A nanobody against Thioalkalivibrio thioredoxin

The target is thioredoxin from Thioalkalivibrio: MSQSSSADKPGASGDLPALDAGGFHHRLQEVPGAAVVLFTRRGCSACHAMGDALRRWQVEGDAPALFCVDAEVDTALVREFEVFHLPALFVFVDGEYHGPLQTPPRVPLLRQALQARLRLPPEEAP

The starting nanobody, numbered sequentially along its chain: QVQLVQSGGGLVQAGGSLRLSCAASVRPISDLSIGWYRQAPGKQRELVADINKGGSTVYADSGKGRFTISRDNAKNTVYLQMNRLKPEDTAVYYCHALDFSGNPLSAWGQGTQVTVSS

A model of the two together, with the target as the first chain:
């Protein structure tokens, strides 16, 4: 029972669009090219630092599509991707899982990590 | 820091029903996400159902429409009601507690066998 056609909700990481378990895969399939998903929670300083870096990347204009998942709410997604530590970043390409990113929360490093990940073949999802 | 004790498994004929229980101690179940997983012989463990702290539920396609996860805070217990069971539902079922709202918590129940005969 949906009252709105809006695909995105405000996320746990400020203004990044949130994905929930029900819409996760469908929404990502609507994104051509690369998308990066941040698993995060409120009260997590490392998560806030990563969220801030992602928003700065958006301002610089070459960020991929960016989303977040509230790990305290969408625990089915946490289980699906075997997220044991926060923050966690995952890359999707044309809606398909591509692999994790592990990088400090700084735009030049995020950019570099994404480009490196995109040159590798997709991994099996966990 | 949390202990999960499972019950309710067993042998049942195809088409039958079982209710699995996962009772928590030390921590209130209302502070946890509980997931039910199953592992059939020779297969990877797979998520069957999840209930988050707020009571929202998610089901894997394999049990959607047949399985229901629920929570009873007064008994500190989460249930998996399994209806219209099929032989392919035969597996060891595990409950799992998850919480990120502080020190990360991940704990497994001991497992219970469900066997569905044709």
């Amino acid at each position: 029972m949906s009252q709105s056609s809006s695909a995105d909700k405000p996320g746990a990481s400020g203004d990044l669009p949130a994905l929930d378990a029900g819409g996760f895969h469908h929404r990502l399939q609507e994104v051509p090219g690369a998308a990066v998903v941040l698993f995060t929670r409120r009260g997590c300083s490392a998560c806030h630092a990563m969220g801030d870096a992602l928003r700065r990347w958006q301002v610089e204009g070459d960020a991929p599509a960016l989303f977040c998942v509230d790990a305290e709410v969408d625990t089915a997604l946490v289980r699906e991707f075997e997220v044991f530590h926060l923050p966690a970043l995952f890359v999707f390409v044309d809606g398909e899982y591509h692999g994790p990113l592990q990088t400090p929360p700084r735009v030049p490093l995020l950019r570099q990590a994404l480009q490196a990940r995109l040159r590798l073949p997709p991994e099996e999802a966990p | 820091q949390v202990q999960l004790v499972q019950s309710g498994g067993g042998l049942v004929q195809a088409g039958g029903s079982l209710r699995l229980s996962c009772a928590a101690s030390v921590r209130p179940i209302s502070d946890l996400s509980i997931g039910w997983y199953r592992q059939a012989p020779g297969k990877q463990r797979e998520l069957v159902a999840d209930i988050n702290k707020g009571g929202s539920t998610v089901y894997a396609d394999s049990g959607k429409g047949r399985f229901t996860i629920s929570r009873d805070n007064a008994k500190n217990t989460v249930y998996l009601q399994m209806n219209r069971l099929k032989p392919e539902d035969t597996a060891v079922y595990y409950c799992h507690a998850l919480d990120f709202s502080g020190n990360p918590l991940s704990a497994w129940g001991q497992g219970t066998q469900v066997t569905v005969s044709s």

All structures and binding effects described here come from computation, and none is an experimental measurement.

For the D50Y mutant, the predicted affinity declines sharply. In the starting nanobody, which serves as the working design, D50 of CDR2 forms a salt bridge with target R79 and hydrogen bonds with target T75 and the backbone of A76. Tyrosine removes the charge and adds a bulky ring, probably upsetting this close polar fit. The mutant cannot be placed reliably on the target, and D50 stays.

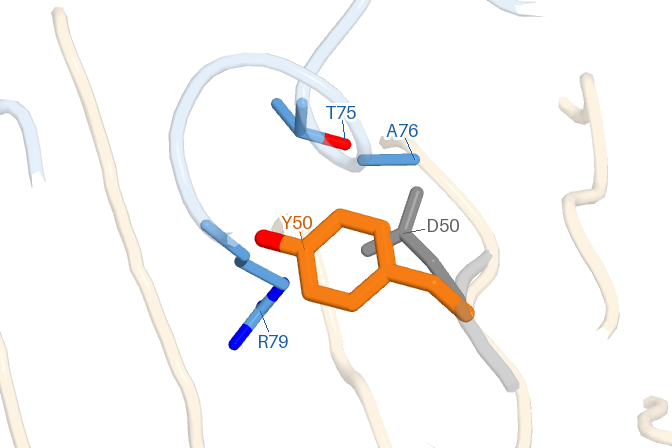
D50Y overlaid on the working design's pose near target T75, A76 and R79, with the old side chain in gray, the new one in orange and target residues in blue. Only one of the repeated predictions is pictured each time, with dashes for its possible hydrogen bonds; the discussion ignores those that don't recur across predictions.

What N52D+F100Q does to predicted binding, relative to the working design, is greatly reduce it. N52 in CDR2 hydrogen bonds to the backbone of target V73, while F100 in CDR3 lies against target A71, V78, F84 and L86. Aspartate lacks the hydrogen bond donor of asparagine, and glutamine is a poor match for a nonpolar patch. Either edit could be responsible, and no dependable structure emerges to tell them apart.

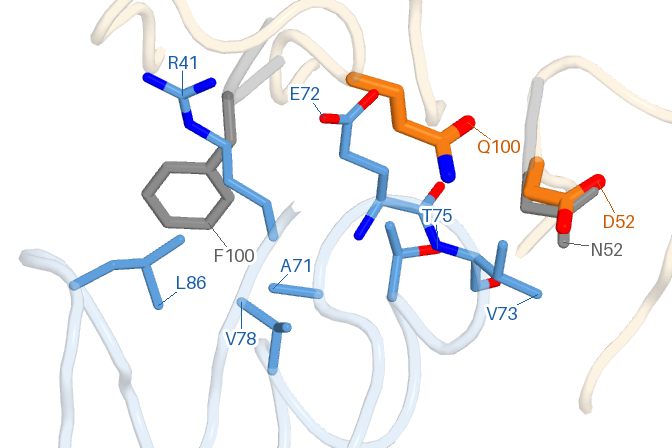
N52D+F100Q superimposed on the working design's pose, with target residues including R41, A71, V73, V78 and L86.

With S33D+D50E, the modelled complex seems far more loosely bound. S33 in CDR1 hydrogen bonds to target T75 and R79, both of which binder D50 also engages. More acid beside an arginine might look favorable, but the pair lengthens one side chain and sets a second negative charge nearby. Crowding or repulsion may explain the loss, although the new contacts are uncertain.

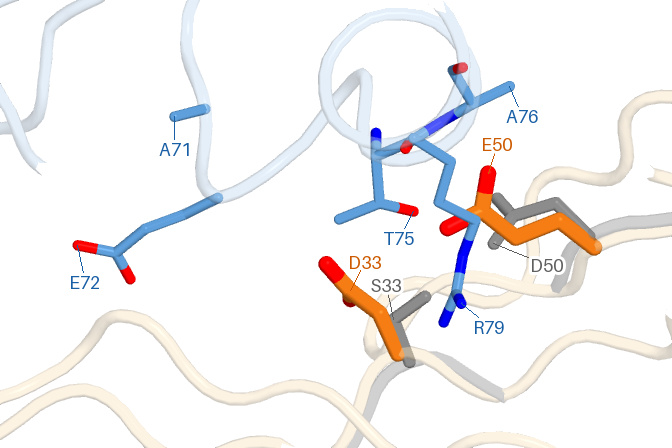
S33D+D50E laid onto the working design's pose beside target A71, E72, T75, A76 and R79.

For the G35W+H96E mutant, the computed affinity falls steeply. G35 in CDR1 only grazes target R79, whereas H96 in CDR3 hydrogen bonds to it. Glutamate could in principle pair with the arginine, but tryptophan puts the largest side chain where there was none, and may obstruct it. No convincing bound arrangement is found, and the effects of the two edits cannot be separated.

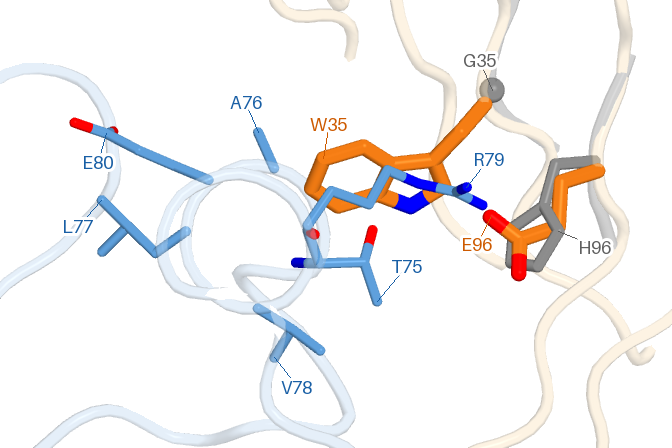
G35W+H96E overlaid on the working design's pose along the target stretch from T75 to E80.

What D50I does to predicted binding is weaken it severely. Isoleucine is much closer to aspartate in size than tyrosine is, yet this mutant also lacks a reliable placement. A hydrocarbon side chain can neither pair with target R79 nor hydrogen bond to T75, which suggests that polar chemistry matters at binder position 50 quite apart from bulk.

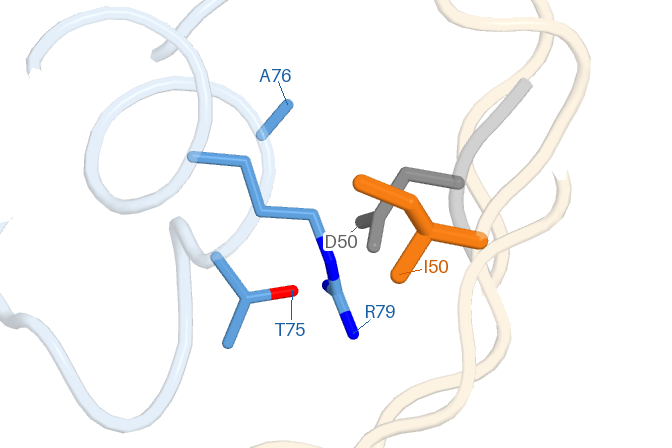
D50I beside target T75, A76 and R79.

With D50W, the modelled complex seems much more loosely bound. An indole ring can stack against arginine, but no trustworthy structure shows it doing so with target R79. Tyrosine, isoleucine and tryptophan all remove the carboxylate of binder D50, the simplest explanation for their shared outcome.

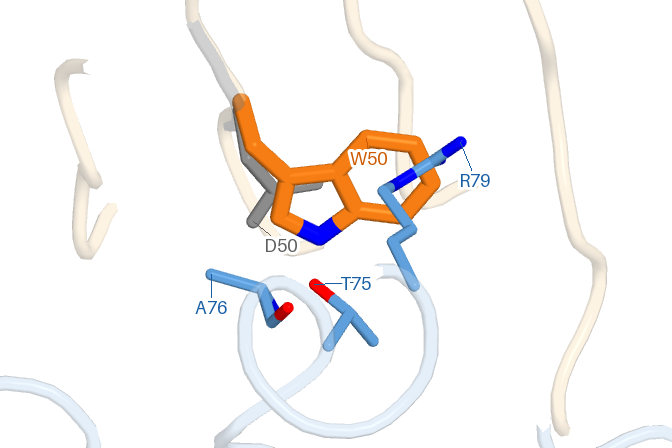
D50W superimposed on the working design's pose near target T75, A76 and R79.

For the I34T+V58K mutant, the expected affinity drops sharply. I34 in CDR1 has only marginal contact with target R79, so threonine may act through the nanobody's own packing. V58 in CDR2 rests against target A76, a small nonpolar partner that offers nothing to the charge of lysine. The mutant's position on the target is unresolved, and neither edit can be singled out.

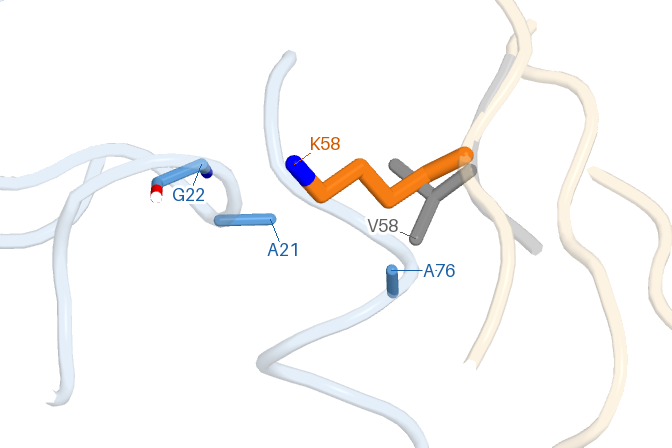
The V58K edit with target A21, G22 and A76.

What N52L does to computed binding is reduce it greatly. Leucine is roughly the size of asparagine but cannot make its side-chain hydrogen bond to the backbone of target V73. Although the new contacts cannot be assigned, this single edit suggests that the amide of binder N52 matters in its own right. The starting nanobody remains the working design.

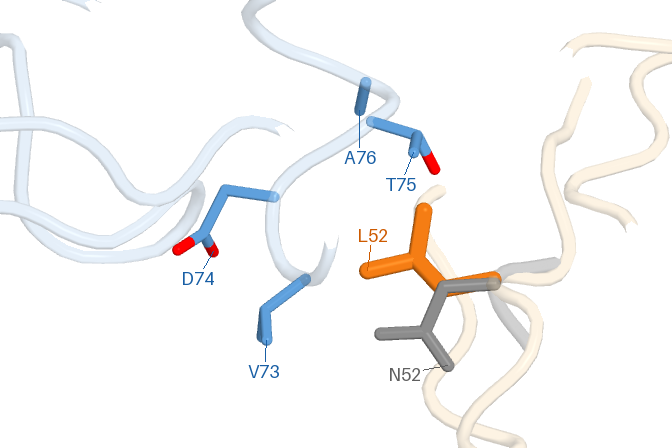
N52L laid onto the working design's pose beside target V73, D74, T75 and A76.

With L98D+F100Y, the predicted complex seems far more loosely bound. L98 in CDR3 nestles against target T75, V78 and R79, next to the nonpolar patch covered by binder F100. Aspartate brings a charge to this region and tyrosine a hydroxyl, and either could be costly to shield from water. With no reliable structure for the mutant, their shares of the loss are unknown.

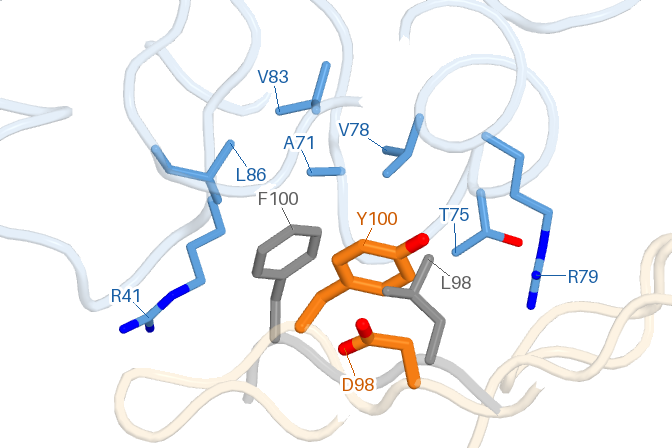
L98D+F100Y overlaid on the working design's pose, with target residues including A71, T75, V78, R79 and L86.

For the G54Y+S56R mutant, the predicted affinity improves. Neither of the original CDR2 residues makes a lasting contact with the target. Y54 now lies against target V73, while R56 only brushes V73 and D74. An aromatic ring covering a valine is a plausible source of the gain, though the paired edits do not establish that. Both enter the working design.

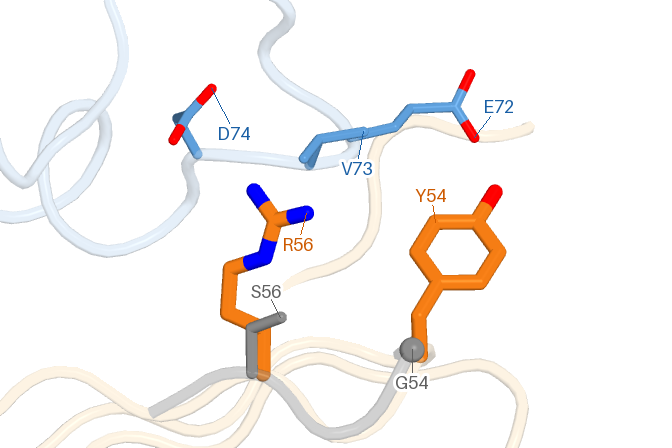
G54Y+S56R with target E72, V73 and D74.

What K53N does to predicted binding, relative to the new working design, is reduce it sharply. K53 in CDR2 forms a salt bridge with target E72, and the shorter, neutral asparagine scarcely reaches that residue. The charge and length of lysine thus appear important for holding this target loop, and K53 is retained.

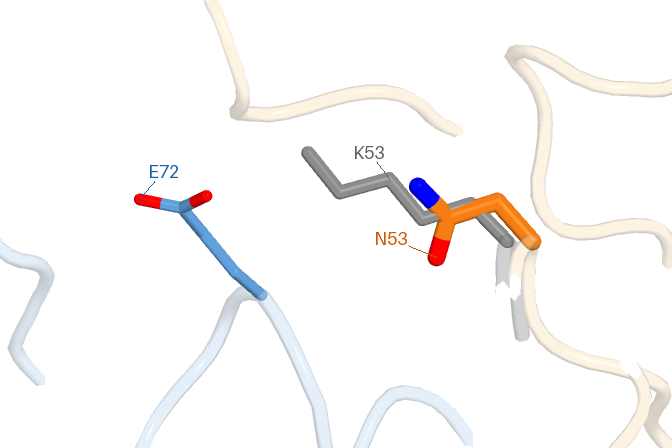
K53N beside target E72.

With G35T, the computed complex seems much more loosely bound. Binder G35 hardly contacts target R79, yet even a modest branched side chain here leaves the mutant without a credible placement. Together with the earlier mutant containing G35W, this suggests that glycine is useful for the room it leaves, perhaps for the target arginine itself.

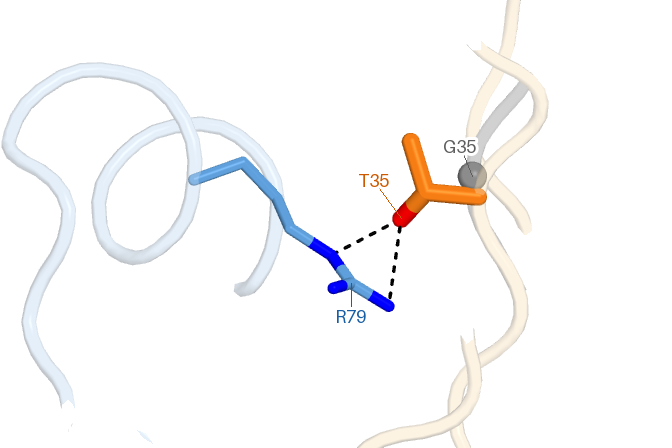
G35T beside target R79.

For the Y54T mutant, the modelled affinity declines. Binder Y54 covers target V73, whereas the smaller threonine keeps up no consistent contact. Because binder R56 is unchanged, this comparison isolates position 54 and supports a contribution from the ring to the earlier gain. Y54 stays.

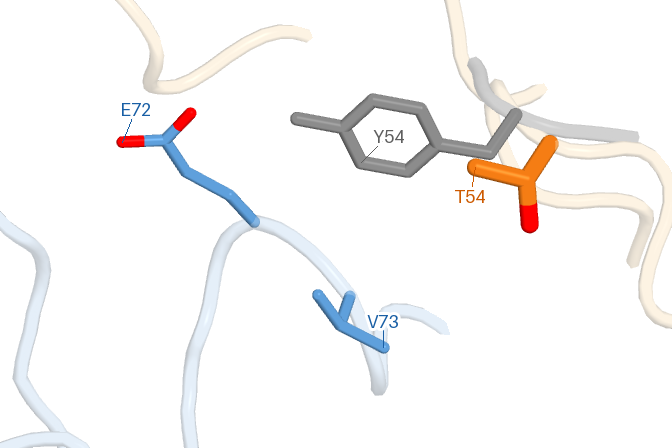
Y54T with target E72 and V73.

What P104L does to predicted binding is improve it. P104 in CDR3 only skims target F84, but leucine reaches V83, F84 and H85, probably burying more of this largely nonpolar loop. Binder F100 also changes partners, giving up target V78 and F84 and settling against R41, E72 and T75. The gain may reflect this rearrangement as well as the leucine's own contacts. P104L joins the working design.

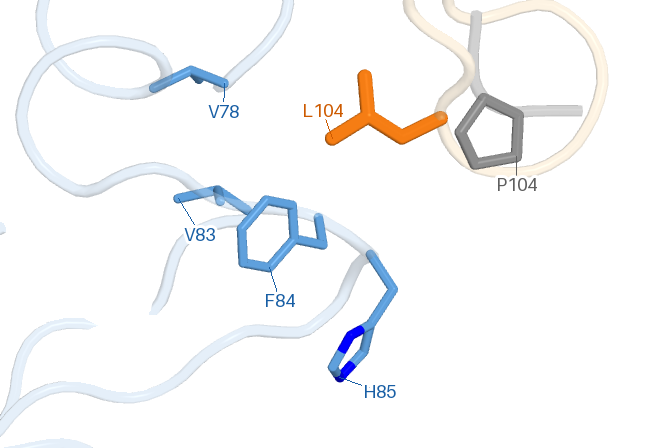
P104L with target V78, V83, F84 and H85.

With R56K, the modelled complex seems about as tightly bound as before. Binder R56 makes only glancing contact with target V73, while lysine forms a salt bridge with target D74. The new contact brings no evident benefit, perhaps because an ion pair at the rim of an interface competes with water. The working design keeps R56.

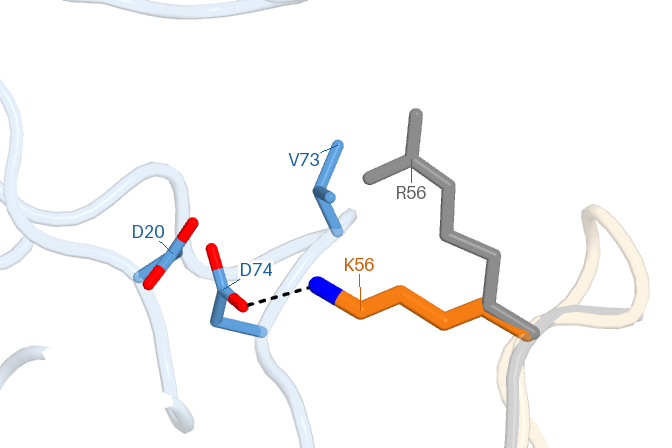
R56K with target D20, V73 and D74.

For the F100L mutant, the predicted affinity declines. In the working design, F100 lies against target R41, A71, E72, T75 and L86. Leucine keeps L86, turns to V78 and F84, and has a backbone hydrogen bond with R41. Nearby, binder L98 loses its contact with target T75, and binder G102 and N103 lose their hydrogen bonds to target R41 and L86, respectively. New hydrogen bonds linking binder Y37 to target R79 and binder S101 to target R41 apparently do not compensate. The ring may help position the surrounding CDR3 loop, and F100 is retained.

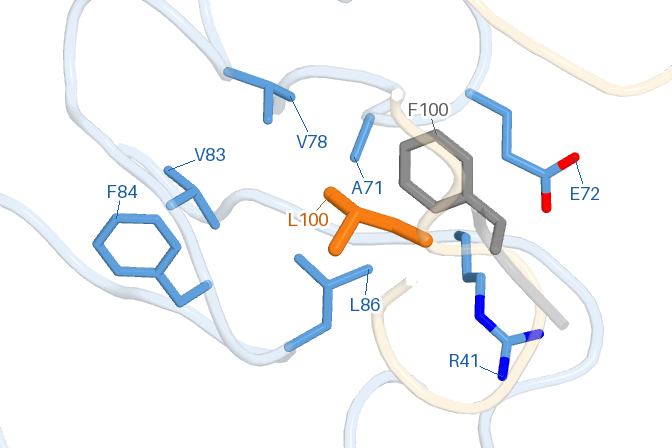
F100L with target R41, A71, E72, V78, V83, F84 and L86.

The best design overall carries G54Y+S56R+P104L. It is predicted to bind far better than the starting nanobody, and its interface is modelled with confidence.

Its sequence is: QVQLVQSGGGLVQAGGSLRLSCAASVRPISDLSIGWYRQAPGKQRELVADINKYGRTVYADSGKGRFTISRDNAKNTVYLQMNRLKPEDTAVYYCHALDFSGNLLSAWGQGTQVTVSS

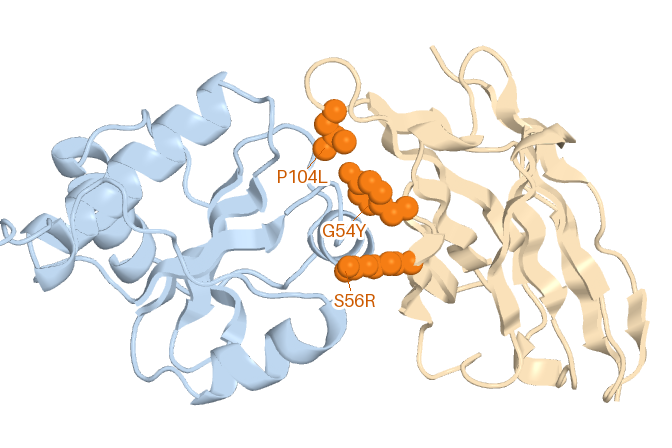
The whole final complex, with the target in pale blue, the binder in pale orange and the side chains that differ from the start as orange spheres.

On this target, the predictions favor a binder that preserves a close fit around the helical residues T75 and R79. On the binder, that means a short acidic side chain at position 50, hydrogen bonds from S33 and H96, packing from Y37, L47 and L98, and the free space of G35. Along the neighboring target loop, they favor the amide of binder N52 for the backbone of V73 and the positive charge of binder K53 for E72.

The predicted gains come with larger side chains at positions that originally make little contact: an aromatic ring at binder position 54 against target V73, and leucine at 104 against target V83, F84 and H85. Phenylalanine is preferred to leucine at binder position 100, while 56 accepts arginine or lysine about equally. The predictions argue against hydrophobic replacements for binder D50 or N52, added bulk at G35 and loss of the charge at K53. Less certainly, since the evidence comes from paired edits, they also discourage polar or charged replacements for binder V58, L98 and F100.